Editing a nanobody against a Spiroplasma HMA domain

The starting design is a 114-residue nanobody that sits against helices and neighboring loops of an HMA domain-containing protein from an unclassified Spiroplasma. All structures and outcomes here are computed, not measured, and may be mistaken.

Target: MTLVKIHVPELICSSCSMAIEKRLKKIPNIEFQIGIVTRTVKITYDETLVTKEVIFQQIKKAGYDFDEIATEQL

Starting design: QVQLVETGGGLVQPGGSLRLSCTASGFTDDIDIMTWYRQAPGKQRELVAVIVAENDTANYTDSVRGRFTISRDNTKNMVYLQMNSLKPEDTAVYYCNVDGSDSWGQGTQVTVSS

Backbone model:
């Protein structure tokens, strides 16, 4: 399992977090926490099944730019 | 409503091969991520393989890596699982899923027995 944290500058409302959640739910064996106050998304995923690039593509498809804060293998 | 239909299961001997098919219909968005799961008697449903539609990148659980191949037909919303070198521990009902849908098909039974 790998934890990636991203900062999403435009994550300012509940509809923004719902759009991101809808996209992340497509990915198997995923857990995530969306922080609107901090404008961050913490994503735990199985790196043997999906790549970080797949996760990032889903965020882009939700319509949001983001910056990677950290990635650590758990 | 999403509908998933799995076919291609059967009874085979160890070392044999089967090709499973999944037809997906009733979706309103492009399908991004397609998966195969399996459930053996008395066990939880487990992920087997995943394919990402954008670039057809495929990944597998360790128990099937090198023996199973997931693929898709872009034009027909179909997902396939080629299963080679089958073992008795591969015996299960196999299910496909698309985009994390809550809808599930009936599955297709694969039985590997000598």
């Amino acid at each position: 399992m790998t934890l990636v944290k991203i900062h999403v500058p435009e994550l300012i409302c509940s509809s923004c977090s719902m759009a991101i959640e809808k996209r992340l739910k497509k990915i198997p064996n995923i857990e995530f926490q969306i922080g609107i106050v901090t404008r961050t998304v913490k994503i735990t995923y199985d790196e043997t099944l999906v790549t970080k690039e797949v996760i990032f593509q889903q965020i882009k498809k939700a319509g949001y730019d983001f910056d990677e804060i950290a990635t650590e293998q758990l | 409503q999403v509908q998933l239909v799995e076919t291609g299961g059967g009874l085979v001997q160890p070392g044999g091969s089967l090709r499973l098919s999944c037809t997906a219909s009733g979706f309103t968005d492009d399908i991004d991520i397609m998966t195969w799961y399996r459930q053996a008697p008395g066990k939880q449903r487990e992920l087997v393989a995943v394919i990402v539609a954008e670039n057809d990148t495929a990944n597998y659980t360790d128990s099937v890596r090198g023996r199973f191949t997931i693929s898709r037909d872009n034009t027909k919303n179909m997902v396939y699982l080629q299963m080679n070198s089958l073992k008795p521990e591969d015996t299960a009902v196999y299910y496909c899923n698309v985009d994390g849908s809550d809808s599930w098909g009936q599955g297709t039974q694969v039985t590997v027995s000598s």

Numbering is sequential along each chain, with no antibody scheme. The binder's D29, D32 and D99 form salt bridges with basic target residues, while its I33, T35, L47 and V50 gather around the target's I27, P28 and L49. Each trial edits the reference, the best design so far.

Trial 1 combines I33A and E54T. In CDR1, I33 rests against the target's K26 and I27; in CDR2, E54 hydrogen-bonds to the target's Q57. The pair is predicted to weaken binding greatly. No reliable pose emerges, perhaps because the shorter side chains give up both packing and a polar contact.

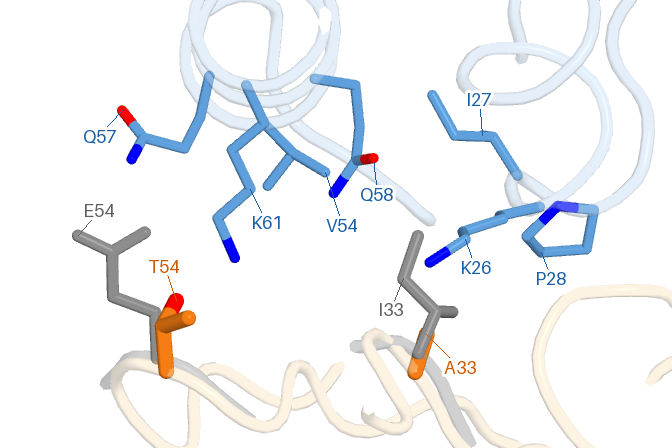
I33A and E54T on the earlier pose near target K26, I27 and Q57, with old side chains gray, new ones orange and target residues blue. In every panel, a dashed line is a polar contact in that particular model; the description keeps to bonds found in a majority of the models.

Trial 2 makes D32L and I33L, where the CDR1 aspartate forms salt bridges with the target's R23, K26 and K61. A large reduction in affinity is expected. The model cannot place this binder with confidence. Leucine cannot pair with those positive charges, a likely cost, though I33L may contribute.

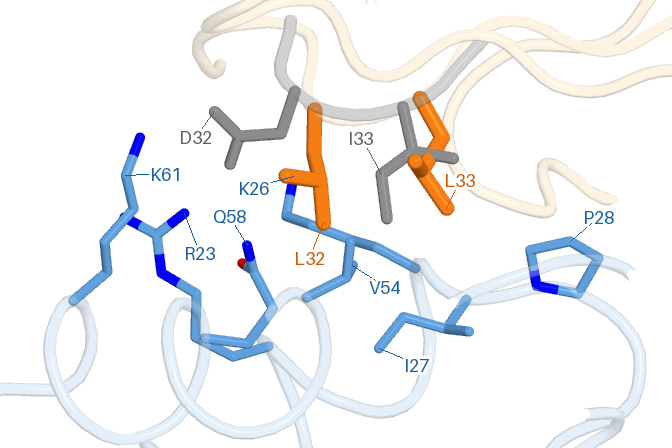
D32L and I33L near target R23, K26, I27 and K61.

Trial 3 pairs D29S, at a CDR1 salt bridge to the target's K22, with I33F, beside the target's K26 and I27. This is predicted to strengthen binding, and the variant becomes the reference. S29 has no steady partner, but F33 adds the target's P28, V54 and Q58 to its contacts. The ring's broader packing plausibly outweighs the lost salt bridge and several lost CDR2 contacts, although neither edit is tested alone.

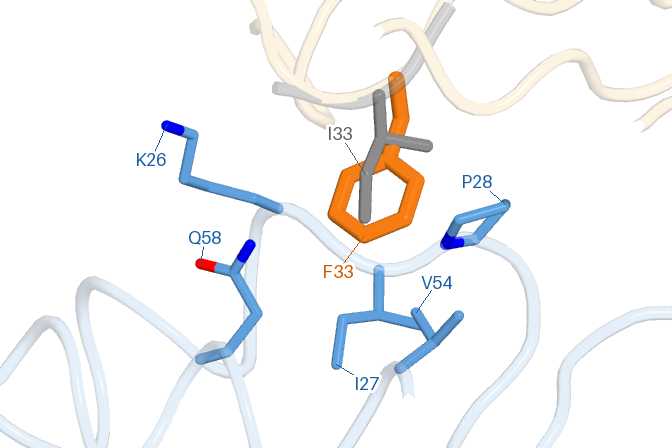
I33F among target K26, I27, P28, V54 and Q58.

Trial 4 brings N59Y and D99W. N59, in CDR2, touches the target's T48 and L49 and hydrogen-bonds to the L49 backbone; D99, in CDR3, forms a salt bridge with the target's K26. Affinity is expected to fall sharply. With no dependable pose, lost charge pairing and crowding by the rings are both possible causes.

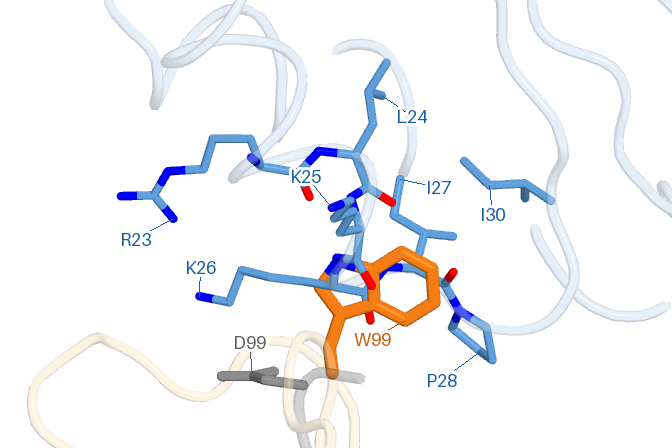
D99W on the earlier pose, near target K25, K26 and I27.

In trial 5, F33V and D99Q replace the ring spanning the target's K26 to P28 and the aspartate paired with K26. Much weaker binding is predicted. The pose is uncertain, but valine offers less surface and glutamine no charge, so either could be responsible.

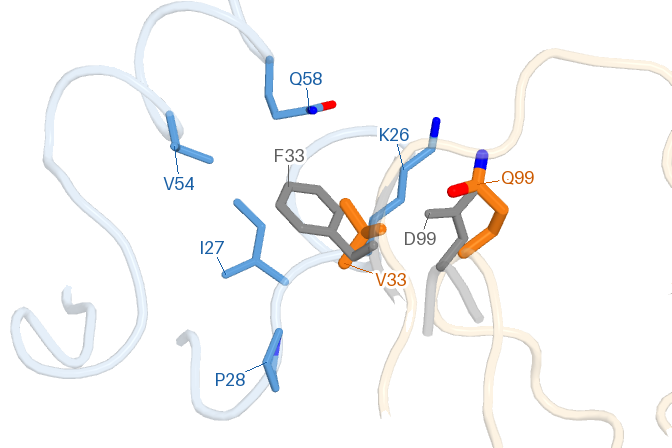
F33V and D99Q near target K26, P28 and V54.

Trial 6 is V52Y, at a CDR2 valine that only grazes the target's V54. The edit is expected to reduce affinity greatly. No convincing pose results. Tyrosine may be too bulky here, since a light contact does not guarantee spare room.

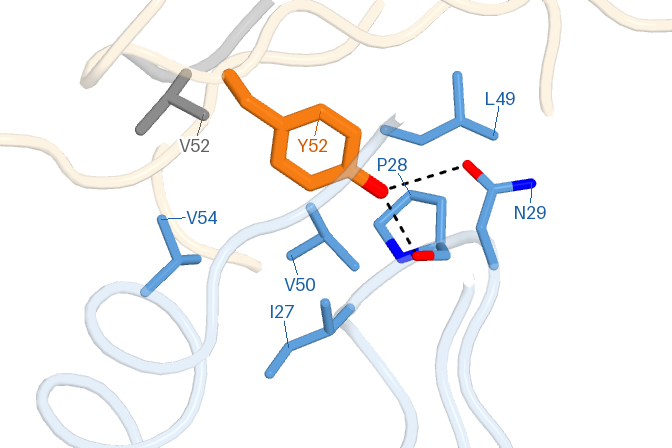
V52Y near target P28, L49 and V54.

Trial 7 tests D32S, exchanging the partner of the target's R23, K26 and K61 for a small hydroxyl side chain. Binding is predicted to weaken substantially. The pose shifts: S32 hydrogen-bonds to the target's Q57, Q58 and K61, while the binder's F33 loses part of its packing and T35 leaves the target's P28. The new contacts apparently cannot replace a negative charge among positive ones.

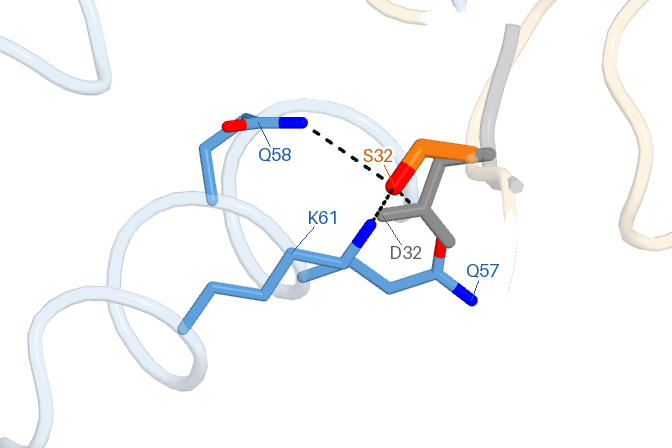
D32S near target Q57, Q58 and K61, with the old binder laid onto the new pose.

Trial 8 makes two CDR2 edits, A53V and E54D. A53 has no steady contact, and E54 now only brushes the target's Q57. Together they are expected to enhance affinity, and both are carried forward. V53 also lacks a steady partner, whereas D54 forms a salt bridge with the target's K61. The shorter acid may position its charge better, though an indirect effect of V53 remains possible.

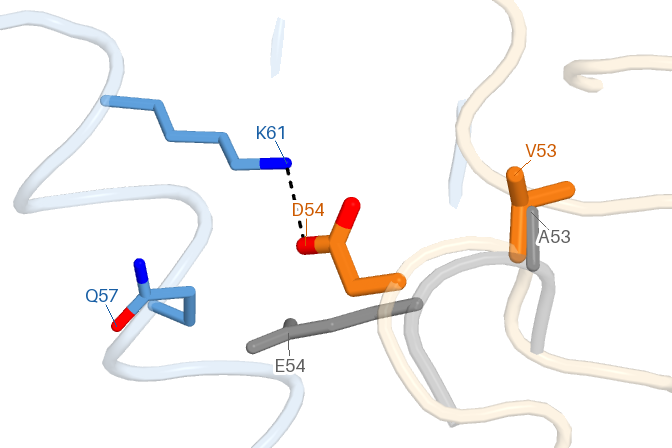
E54D and A53V with target Q57 and K61.

Trial 9 is V50F, at a CDR2 valine resting on the target's P28. Predicted binding is essentially unchanged, so the reference stays. F50 also reaches the target's L49 and V50, but the binder's N59 stops packing on L49, and its D30 loses a backbone hydrogen bond to the target's K26. Gains and losses seem to cancel.

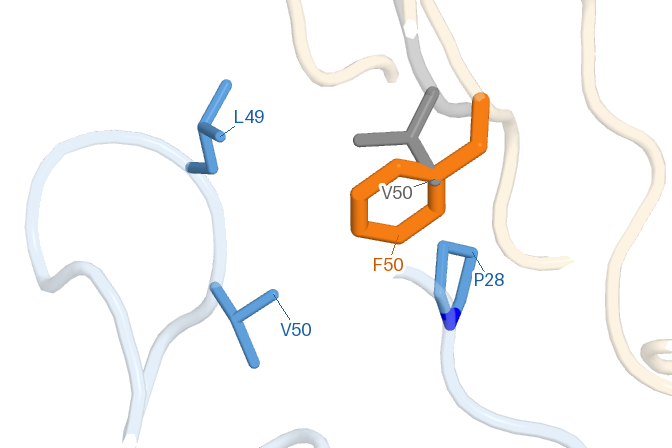
V50F with target P28, L49 and V50.

Trial 10 combines D32N, facing the target's basic cluster, with N59T, at the contact with the target's L49. The expected result is a steep drop in affinity. No pose can be trusted. Asparagine keeps roughly aspartate's shape without its charge, which suggests that charge matters, though N59T clouds the comparison.

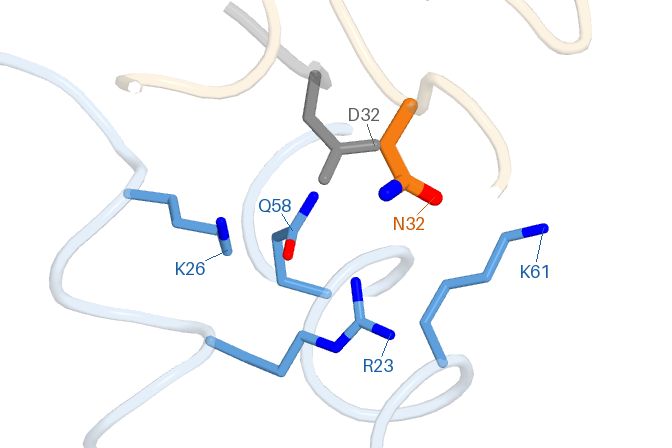
D32N near target R23, K26 and K61.

Trial 11 introduces D32Y and F33W, enlarging the two CDR1 residues that meet at the target's K26. These are predicted to weaken binding severely. The binder finds no well-defined placement. Losing the salt bridges could be enough, so tryptophan's own effect is unknown.

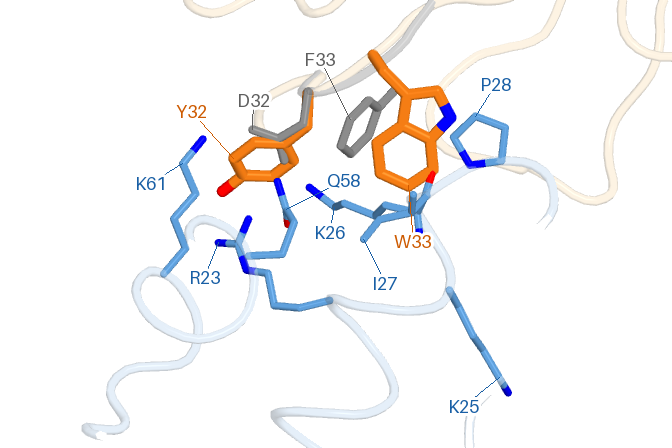
F33W and D32Y on the earlier pose, near target R23, K26, P28 and K61.

Trial 12 makes D30A and F33D in CDR1. D30 hydrogen-bonds through the backbone to the target's K26, and F33 covers the adjoining I27 and P28. Far lower affinity is expected. The model yields no credible pose. Alanine can still make backbone bonds, so a charge on the largely nonpolar patch is the likelier culprit, though unproven.

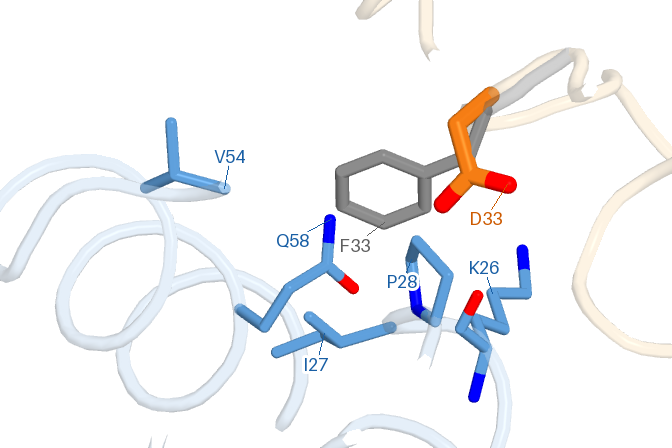
F33D on the earlier pose, near target I27, P28 and V54.

Trial 13 changes only the ring lying across the target's K26, I27, P28, V54 and Q58, with F33T. The prediction is a major weakening of binding. T33 hydrogen-bonds to the K26 backbone, and the binder's V50 and V52 regain some packing, but the ring's broad contact is gone. This isolated edit suggests that the site rewards nonpolar coverage over one hydrogen bond.

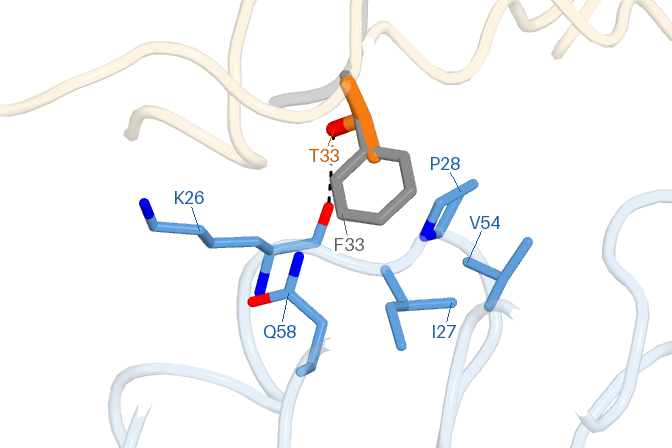
F33T among target K26, I27, P28, V54 and Q58.

In trial 14, D32G removes the side chain that engages the target's R23, K26 and K61. Affinity is expected to decline heavily. The pose is again unresolved. Glycine adds flexibility, but lost charge is the explanation shared by every replacement here.

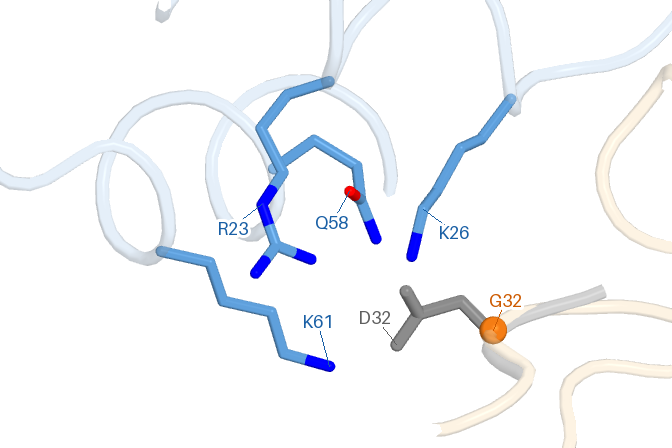
D32G on the earlier pose, near target R23, K26 and K61.

Trial 15 joins N59T, beside the target's L49, with D99S, at the CDR3 salt bridge to the target's K26. The combination is predicted to weaken binding considerably. T59 preserves both the packing and the backbone hydrogen bond. S99 still touches K26 but loses the salt bridge, and the binder's D32 stops packing on that lysine. This points toward D99S without isolating it.

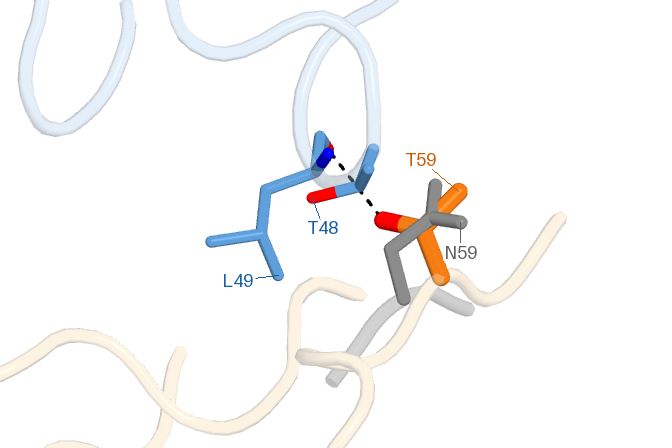
N59T with target T48 and L49.

Trial 16 is G100A, at a CDR3 glycine lightly touching the target's K25 and K26. Enhanced affinity is expected, and the edit is kept. A100 also skims the target's I27 and P28. Such faint contacts explain little; alanine may help by stiffening the loop.

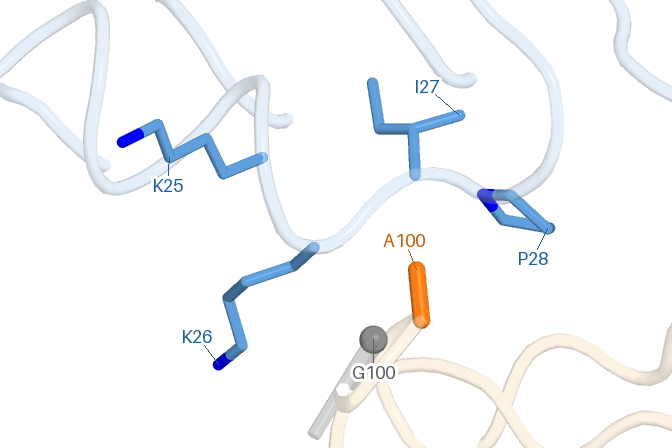
G100A near target K25, K26, I27 and P28.

The best design overall carries D29S, I33F, A53V, E54D and G100A. It has a confidently modelled interface and is predicted to bind much more strongly than the start.

Final design: QVQLVETGGGLVQPGGSLRLSCTASGFTSDIDFMTWYRQAPGKQRELVAVIVVDNDTANYTDSVRGRFTISRDNTKNMVYLQMNSLKPEDTAVYYCNVDASDSWGQGTQVTVSS

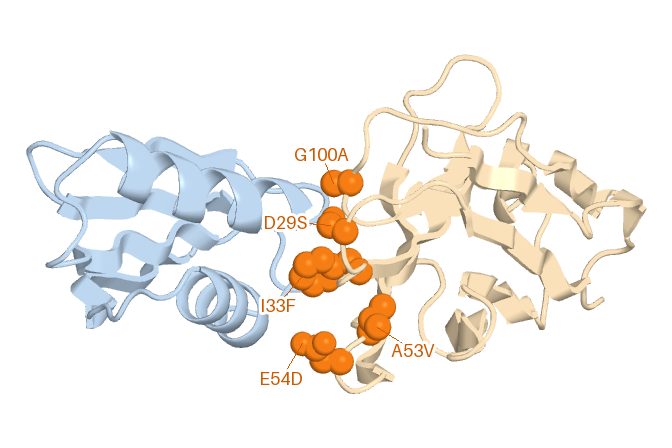
The final complex, with the target pale blue, the binder pale orange and side chains that differ from the start as orange spheres.

The predictions favor a binder that surrounds a nonpolar contact with well-placed acids. Binder position 32 wants aspartate, facing the target's R23, K26 and K61. Aspartates at 99 and 54, paired with K26 and K61, also appear useful, although that evidence comes from combined edits. Phenylalanine is favored at binder position 33, across the target's I27, P28 and V54, with the binder's T35, L47 and V50 also covering P28 and its N59 against the target's L49. Alanine is preferred to glycine at binder position 100, while position 50 accepts phenylalanine without benefit. The predictions argue against neutralizing the binder's D32 or D99, putting a small or polar residue at 33, and placing tyrosine at 52.